Mutations in a helical minibinder against a four-helix bundle protein

A tryptophan on a helix is the most distinctive residue of this site. It belongs to a four-helix bundle protein from an Acidobacteriaceae bacterium; the sequence studied may be one domain of it. Around the tryptophan lie a histidine, a tyrosine and several charged residues. Every structure and every binding outcome described here is a computational prediction, and none has been measured.

Target sequence: MSRITFWDGGRLALLAFTLHFVASGQSFITELKSERDPAKRSEKALTFADEAFDSARTYYNRGDIHKGDAELDNMTAALNACVGSLDEAHKARLYKKAELKVAFLQRRMQGLLDNLGIQERGWAEYTSRKLDEIHDKLLDGVMRK

Starting minibinder, 80 residues: MTKEEELRLVEAGLRFFRAALSTVENQYAATKQGVKEGGLDPESDEVSTATIQYRAAIVEAFQIIVELEADQAELKRELA

A model of the two together, with the target as the first chain:
């Protein structure tokens, strides 16, 4: 009996498990919760927000409006976690870094809105208002110093 | 109706719909938390339908607020 057949079965099961875990898409919440340093947590949250925006744009481009809307909701959740982590860290330089990244997201959001039809863009318009509010909070954090 | 009376009505409407939006936002957040605590797949058809309906309600309230904000700004400019 071949040992290769036994190894191949185990490798296929491990590969399928690995692909399922990656495809499930729950990792950003777990990574944020596990990071105890609020400065590092804020940076991870910004990265997750950018990835969520990219995912939203991909879903919208494929015509999957509801999944696009859900990814914009994930982006907002990550940005709110970023603000909360920055408030905990009390470092003005980190507010400025976040402010610049959110300003770039605001410009990308405008580009997304320009490409959505009137019946498709309601949640993105709502999210754009929330993004503006988050940016204003970050500007206030920069200016307190 | 005077412009001042119209402005007061628009501002009362804004207070009402901003409270309604906050209520639906809180219900949406509570629903998402209940899905997590219940161990439900947030992408299942049942959860997706519920979250789609809450997001639609949020969008509707938001669009009314935007229209009233435009009315408020116009009336304030006319009364300046």
């Amino acid at each position: 009996m071949s040992r290769i057949t036994f190894w191949d079965g185990g490798r296929l099961a491990l590969l399928a498990f690995t692909l399922h875990f990656v495809a499930s898409g729950q990792s950003f919440i777990t990574e944020l919760k596990s990071e105890r340093d609020p400065a590092k947590r804020s940076e991870k949250a910004l990265t997750f927000a950018d990835e969520a925006f990219d995912s939203a744009r991909t879903y919208y481009n494929r015509g999957d409006i509801h999944k696009g809307d859900a990814e914009l909701d994930n982006m907002t959740a990550a940005l709110n976690a970023c603000v909360g982590s920055l408030d905990e860290a009390h470092k003005a330089r980190l507010y400025k870094k976040a402010e610049l990244k959110v300003a770039f997201l605001q410009r990308r959001m405008q580009g997304l809105l320009d490409n959505l039809g009137i019946q498709e863009r309601g949640w993105a318009e709502y999210t754009s208002r929330k993004l503006d509010e988050i940016h204003d909070k970050l500007l206030d954090g920069v200016m307190r110093k | 109706m005077t412009k001042e009376e119209e402005l007061r009505l628009v501002e009362a409407g804004l207070r009402f719909f901003r409270a309604a939006l906050s209520t639906v936002e809180n219900q949406y957040a509570a629903t998402k938390q209940g899905v997590k605590e219940g161990g439900l797949d947030p992408e299942s058809d049942e959860v997706s339908t519920a979250t789609i309906q809450y997001r639609a309600a949020i969008v509707e309230a938001f669009q009314i607020i935007v229209e009233l904000e435009a009315d408020q700004a116009e009336l304030k400019r006319e009364l300046a």

The tryptophan is target Trp123. In the starting model, binder helix 2 lays Arg55, Ile58 and Val59 against it, and Tyr28 from helix 1 joins them. Tyr28 also hydrogen-bonds to target Asp73, which forms a salt bridge with binder Lys32. At one end of the site, binder Ile52 packs on target His66, and Arg55 hydrogen-bonds to that histidine's backbone. At the other end, binder Phe62 covers target Glu125, Tyr126 and Arg129. Binder Glu25 hydrogen-bonds to Tyr126 and pairs with Lys130, while binder Glu69 pairs with Arg129. Each round below changes the incumbent, the best design so far, and is compared with it.

The first round tests Phe62 to Val, in helix 2. Binding to the target is what is examined for this variant, and the predicted result is a loss relative to the incumbent, which stays. Phe62 packs on target Glu125, Tyr126 and Arg129; Val62 keeps only Tyr126, in a different pose. The smaller side chain probably covers too little of this surface.

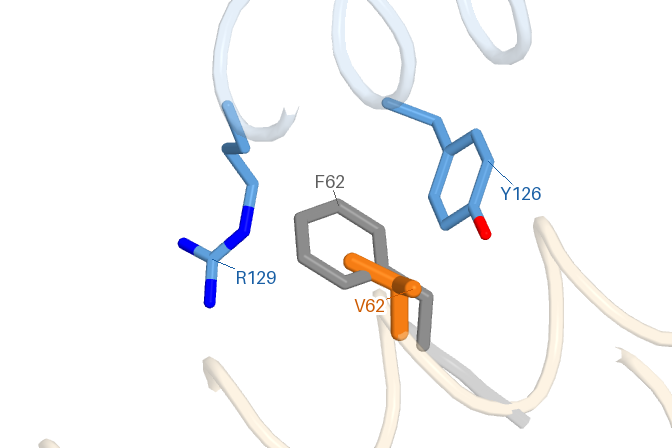
Close-up of Phe62 to Val, with the old side chain in gray, the new one in orange and target residues Tyr126 and Arg129 in blue. Dashes in these pictures mark polar contacts in a single prediction; the text counts only contacts that most of the models share.

The next round combines Glu25 to Tyr with Ile52 to Asn. On this prediction, the pair would make binding much weaker, and the incumbent is kept. Glu25 gives up a negative charge that pairs with target Lys130, and Ile52 gives up a hydrophobic side chain resting on His66. The model settles on no reliable pose, so the new contacts are unknown and the two effects cannot be separated.

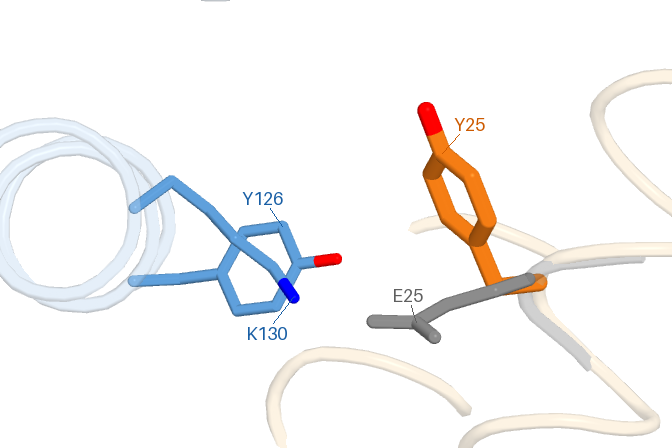
Close-up of Glu25 to Tyr, with target residues Tyr126 and Lys130.

Ile52 to His is tried alone. Our model suggests that it hinders recognition of the target, and it is not adopted. His52 packs on target His66 as Ile52 does and adds a hydrogen bond to it, but the pose shifts and Arg55 loses its hydrogen bond to the His66 backbone. One bond replaces another, so the contacts do not clearly explain the loss.

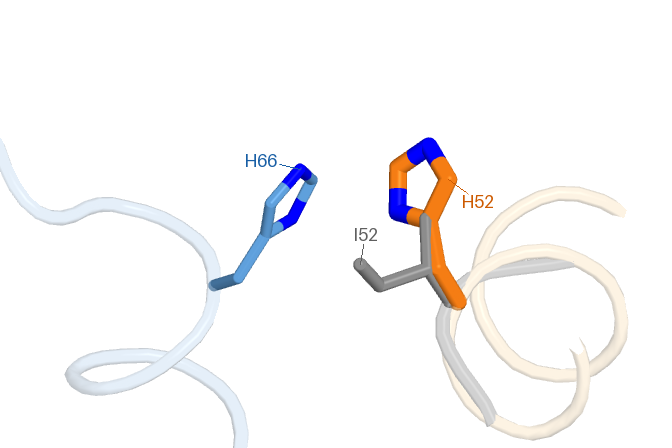
Close-up of Ile52 to His, with target residue His66.

Four mutations come together next: Glu25 to Arg, Tyr28 to Met, Arg55 to Ser and Phe62 to Met. Our model estimates that the set greatly diminishes binding, so the incumbent stands. The changes remove the partners of target Lys130, Asp73, the His66 backbone and the Tyr126 region. Arg25 would also bring a positive charge towards Lys130, a likely repulsion. With no dependable pose, no single mutation can be blamed.

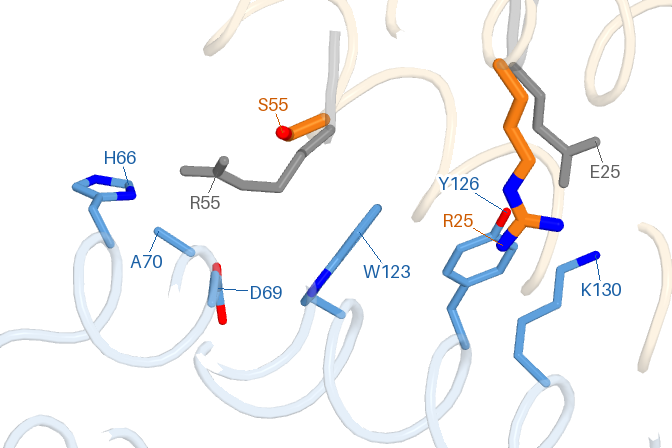
Close-up of Arg55 to Ser and Glu25 to Arg, with target residues His66, Asp69, Ala70, Trp123, Tyr126 and Lys130.

The following set is gentler in chemistry: Ile52 to Val, Val59 to Leu, Phe62 to Ile and Glu69 to Asp, all in helix 2. Under these mutations, binding to the target is predicted to be far worse, and none is carried forward. Each keeps the hydrophobic or acidic character of the original but alters its size, which may disturb a closely fitted surface. The modelled pose is too uncertain to show which change matters.

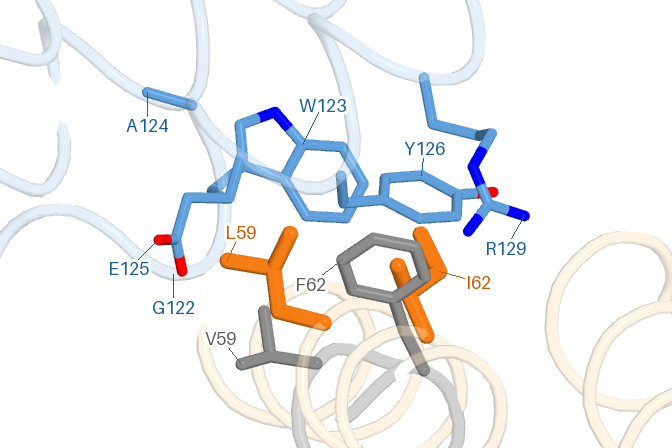
Close-up of Val59 to Leu and Phe62 to Ile, with target residues Gly122, Trp123, Ala124, Glu125, Tyr126 and Arg129.

Glu25 to Met is paired with Phe62 to His. Binding to the target is what is examined for this double variant, and the predicted result is a large loss relative to the incumbent, which remains. Met25 cannot carry the charge that pairs with target Lys130, and His62 is smaller and more polar than the phenylalanine packed on Tyr126. Either could contribute, but the pose is not trustworthy enough to tell.

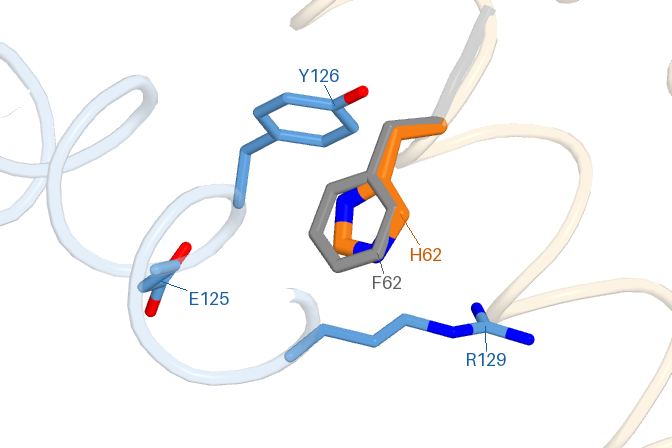
Close-up of Phe62 to His, with target residues Glu125, Tyr126 and Arg129.

Arg55 to Trp and Phe62 to Asn follow. On this prediction, the two together would make binding much weaker, and the incumbent is unchanged. Trp55 lacks the positive charge of the arginine that reaches the His66 backbone and packs on Asp69 and Trp123, while Asn62 puts a small polar group where an aromatic ring covers Tyr126. The new arrangement remains unresolved, as do the separate contributions.

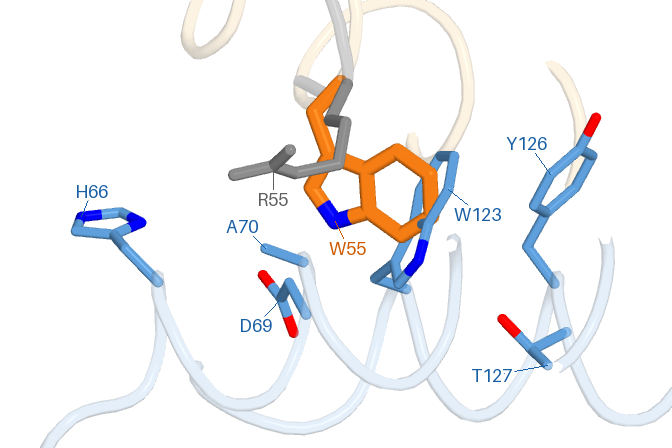
Close-up of Arg55 to Trp, with target residues His66, Asp69, Ala70, Trp123, Tyr126 and Thr127.

Another round joins Ala12 to Arg, Tyr28 to Phe, Ile52 to His and Phe62 to Asp. Our model suggests that the combination hinders recognition of the target, and it is set aside. Position 12 has no steady target contact before or after. Phe28 keeps Trp123 but loses Asp73, His52 still packs on His66, and Asp62 gains a salt bridge with Arg129 while keeping Tyr126. As the pose shifts, Arg55 pairs with Asp73 instead of reaching the His66 backbone, Lys32 loses its Asp73 salt bridge, and Val66 packs on Arg129. The new charge pairs apparently do not repay what is lost.

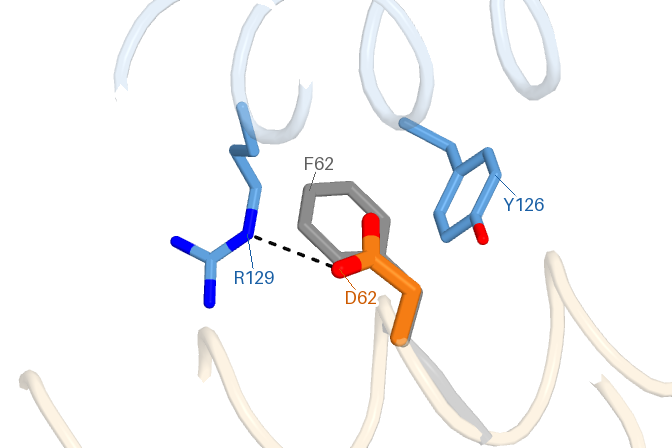
Close-up of Phe62 to Asp, with target residues Tyr126 and Arg129.

Glu25 to Ala and Arg55 to Thr are tested together. Our model estimates that they greatly diminish binding, and the incumbent holds. Both shorten a charged side chain to a small neutral one, probably forfeiting the salt bridge with target Lys130 and the hydrogen bond to the His66 backbone. The pose is uncertain, and the two shares cannot be divided.

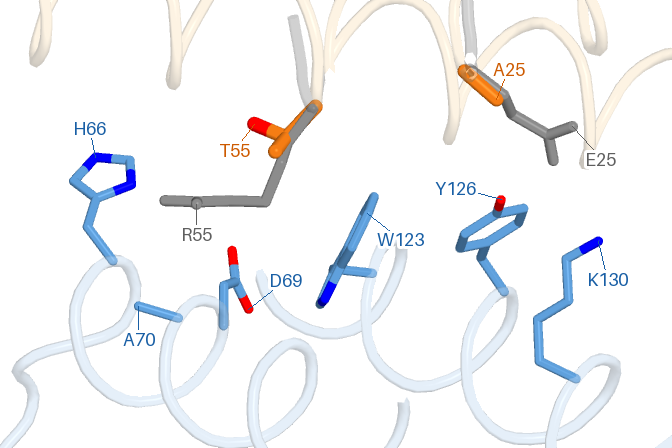
Close-up of Arg55 to Thr and Glu25 to Ala, with target residues His66, Asp69, Ala70, Trp123, Tyr126 and Lys130.

Lys32 to Arg is combined with Val66 to Ile. Under this pair, binding to the target is predicted to be worse, and neither mutation is kept. Arg32 retains the salt bridge with target Asp73, packs on it and adds a hydrogen bond to Asn74. Residue 66 makes only marginal contact with Arg129 either way. The pose shifts, but the listed contacts do not explain the loss.

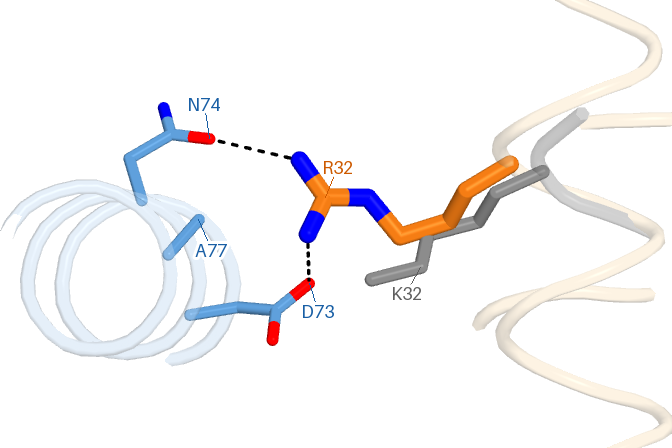
Close-up of Lys32 to Arg, with target residues Asp73, Asn74 and Ala77.

Gly38 to Ala, near the end of helix 1, is tested alone. Binding to the target is what is examined for this variant, and the predicted result is a gain over the incumbent, so Ala38 is carried forward. Neither residue has a steady target contact. The pose shifts, however, and binder Glu43 gains a salt bridge with target Lys67. Alanine favors helix more than glycine does, so the benefit may be a steadier helix end.

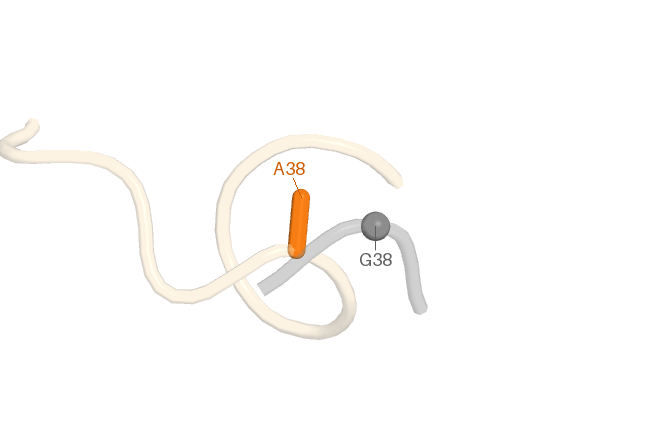
Close-up of Gly38 to Ala, with no target residue close enough to be drawn.

On the Ala38 background, Leu21 to Phe joins Phe62 to Lys. On this prediction, the pair would make binding much weaker, and the Ala38 design stays in place. Leu21 only grazes target Tyr126, whereas Phe62 covers it along with Glu125 and Arg129. Lys62 would place a positive charge near Arg129, which is probably unfavorable, though the pose is unclear and the pair is not separated.

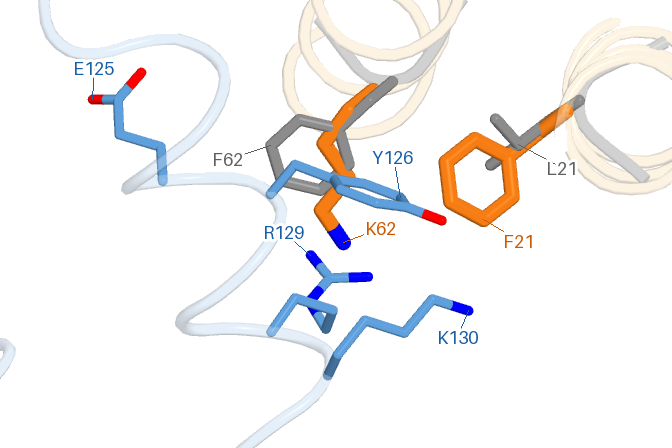
Close-up of Phe62 to Lys and Leu21 to Phe, with target residues Glu125, Tyr126, Arg129 and Lys130.

Tyr28 to Phe, Lys32 to Leu, Ile58 to Tyr and Glu69 to Gln are introduced as a set. Our model suggests that they severely hinder recognition of the target, and the incumbent is retained. Phe28 lacks the hydroxyl of the tyrosine bonded to target Asp73, and Leu32 lacks the charge that pairs with the same aspartate. Leaving Asp73 without these partners is a plausible cost, but changes near Trp123 and Arg129 occur too, and no confident pose emerges.

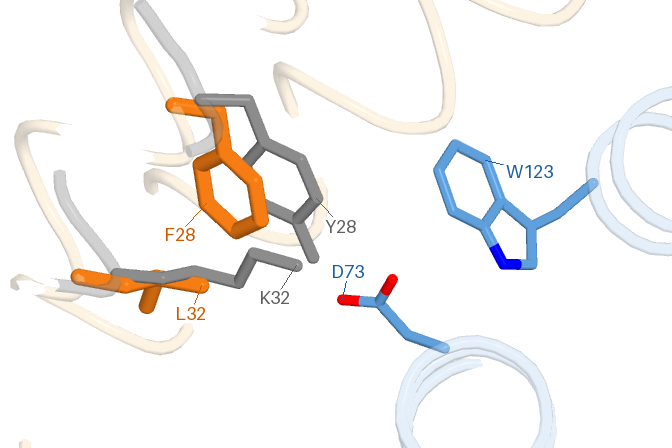
Close-up of Tyr28 to Phe and Lys32 to Leu, with target residues Asp73 and Trp123.

The next set is Leu21 to Met, Tyr28 to Arg, Pro42 to Ile and Arg55 to Tyr. Our model estimates that it greatly diminishes binding, and it is dropped. Met21 packs on target Tyr126, and Arg28 forms a salt bridge with Asp73 but gives up the packing on Trp123. Ile42, in the loop, touches nothing steadily, as Pro42 did. Tyr55 still packs on Asp69 and Trp123 without the bond to the His66 backbone, and Glu43 loses Lys67. The lost polar contacts may outweigh the new ones.

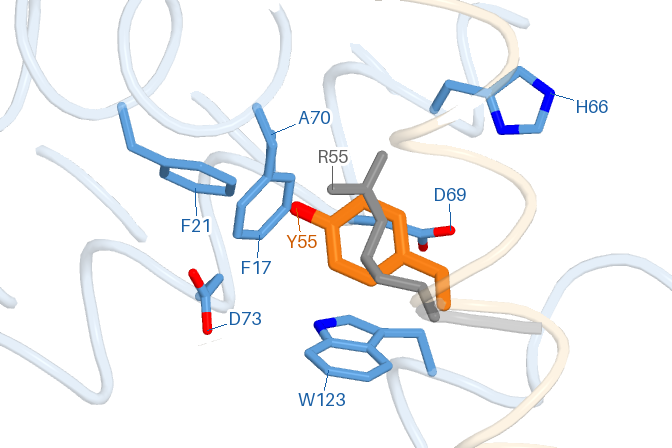
Close-up of Arg55 to Tyr, with target residues Phe17, Phe21, His66, Asp69, Ala70, Asp73 and Trp123.

Ile52 to Arg is examined alone. Under this mutation, binding to the target is predicted to be essentially unaffected, and the incumbent keeps isoleucine. Arg52 packs on target His66 and hydrogen-bonds to it, while Arg55 again loses the His66 backbone and binder Lys36 comes near the like-charged target Lys33. Gains and losses seem to cancel. His52 showed a similar exchange with a worse outcome, so these contacts alone do not settle the ranking.

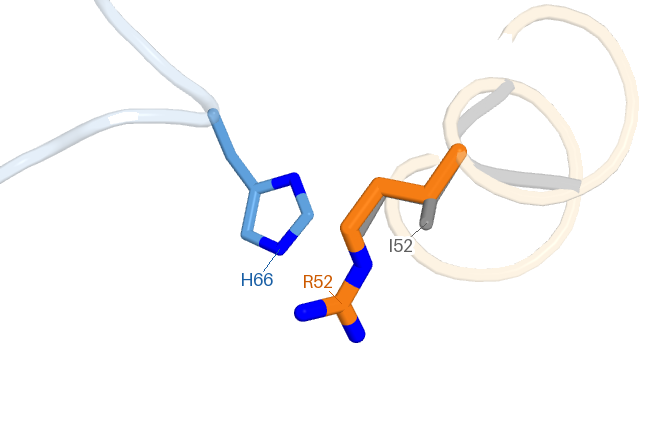
Close-up of Ile52 to Arg, with target residue His66.

Ile52 to Arg returns with Glu60 to Ala, Ala61 to Leu and Gln63 to Arg. Binding to the target is what is examined for this variant, and the predicted result is a gain over the incumbent, so all four mutations are carried forward. Arg52 packs on target His66, and positions 60 and 61 have no steady target contact. Gln63 only brushes Gly122 and Glu125, whereas Arg63 forms a salt bridge with Glu125. That opposite-charge pair is a likely contributor, though it is not isolated.

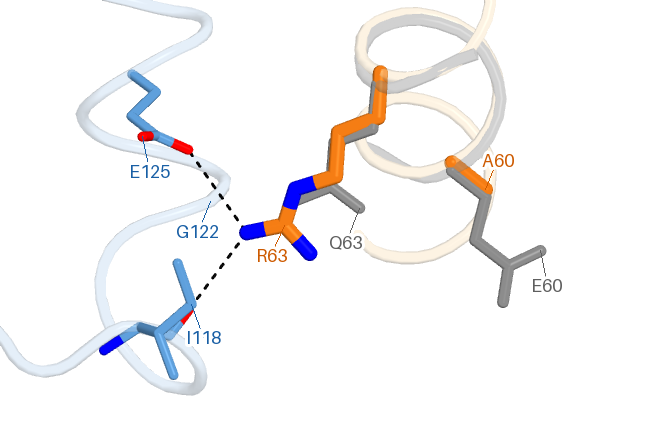
Close-up of Gln63 to Arg and Glu60 to Ala, with target residues Ile118, Gly122 and Glu125.

Against this new incumbent, Lys32 to Arg is paired with Glu69 to Gln. On this prediction, the two would make binding weaker, and both are rejected. Arg32 keeps the Asp73 salt bridge and packs on that residue, and Glu25 adds packing on Tyr126. Gln69, being neutral, has no salt bridge with target Arg129 and hardly reaches it, which may account for part of the loss.

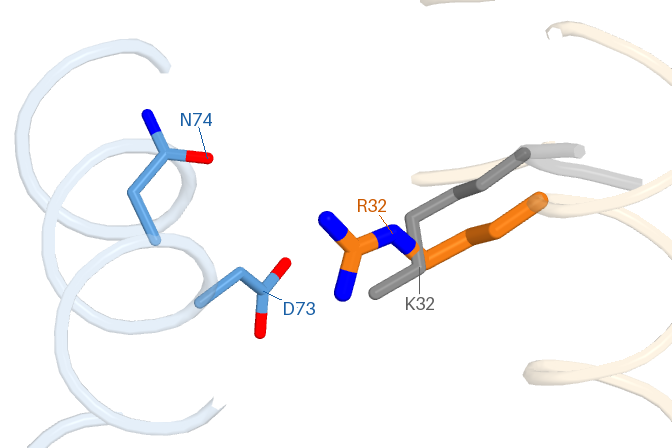
Close-up of Lys32 to Arg, with target residues Asp73 and Asn74.

Glu43 to Asp and Val59 to Leu make up the following round. Our model suggests that together they hinder recognition of the target, and the incumbent is kept. Asp43 forms a salt bridge with target Lys67, which Glu43 only grazes in this incumbent, and Leu59 still packs on Gly122 and Trp123. The pose shifts, and Arg63 loses its salt bridge with Glu125, a plausible cost.

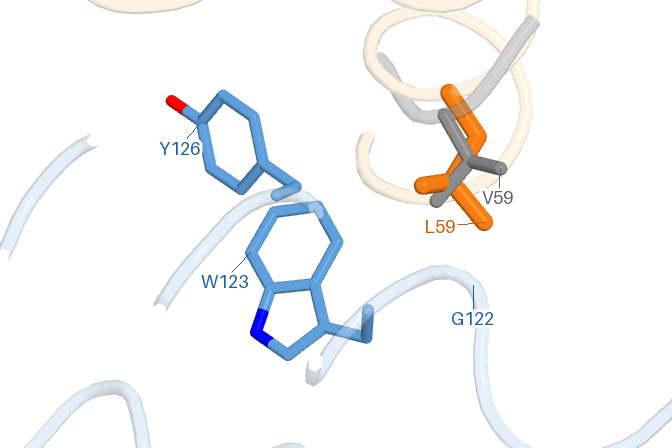
Close-up of Val59 to Leu, with target residues Gly122, Trp123 and Tyr126.

Thr31 to Phe and Glu43 to Phe are then combined. Our model estimates that they boost binding, and both enter the incumbent. Position 31 has no steady target contact before or after. In the loop, Phe43 packs on target His66, Lys67 and Ala70, where Glu43 barely reached Lys67. Glu25 also packs on Tyr126, and Thr51 on His66. The broad aromatic contact at 43 probably helps, but the share of Phe31 is unknown.

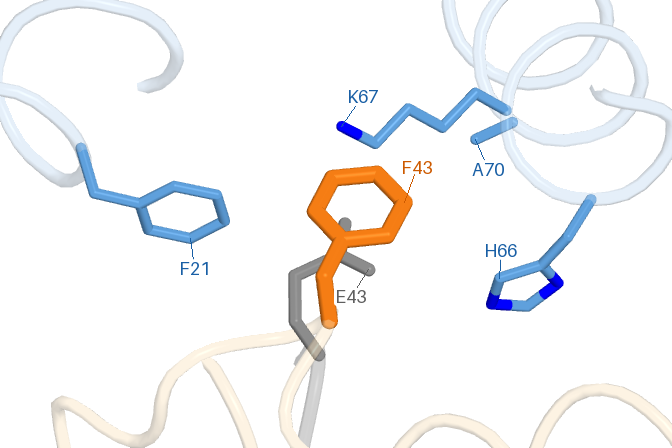
Close-up of Glu43 to Phe, with target residues Phe21, His66, Lys67 and Ala70.

This last incumbent is the overall best, predicted to bind far better than the starting design. It carries Thr31 to Phe, Gly38 to Ala, Glu43 to Phe, Ile52 to Arg, Glu60 to Ala, Ala61 to Leu and Gln63 to Arg.

Final minibinder: MTKEEELRLVEAGLRFFRAALSTVENQYAAFKQGVKEAGLDPFSDEVSTATRQYRAAIVALFRIIVELEADQAELKRELA

Its modelled interface is confident. The original contacts around Trp123, Tyr126 and Arg129 persist. Around target His66, Phe43, Ser48, Thr51, Arg52 and Arg55 now gather, and Arg55 also forms a salt bridge with Asp73.

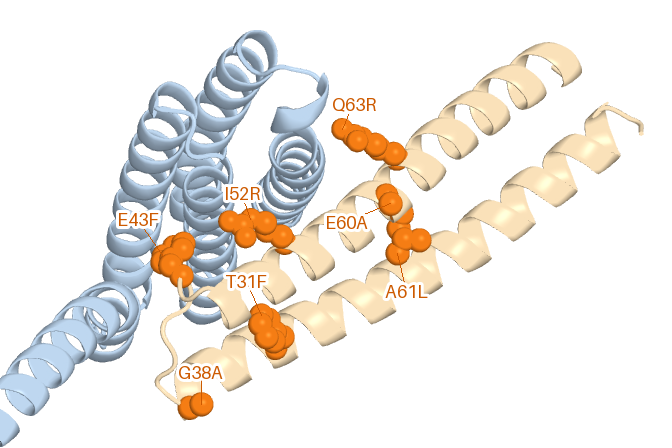
The whole final complex, with the target in pale blue, the binder in pale orange and the side chains that differ from the start as orange spheres.

Taken together, the predictions favor a binder that matches this target's mixed surface. Phenylalanine at 62 is the best supported choice: valine alone is worse, and every other replacement appears in a losing combination. Tyrosine at 28, with Ile58 and Val59, suits Trp123, while Lys32 supplies a positive charge for Asp73. Arg55 links the Trp123 region to His66, and no variant that replaces it does well. Acidic residues at 25 and 69 suit Lys130 and Arg129, and a positive charge at 63 suits Glu125. Apart from Phe62, these preferences rest on combined mutations or on the modelled contacts, so they remain tentative.

Near His66, position 52 tolerates arginine as well as isoleucine, but histidine is predicted to be worse. An aromatic side chain at 43 appears useful, although it is tested only alongside Phe31. Away from the contacts, alanine at 38 is favored on its own evidence. What the predictions advise against is shrinking Phe62, neutralizing the charged residues that face opposite charges, and assuming that an added hydrogen bond or salt bridge must improve binding: several variants gain one and still rank lower.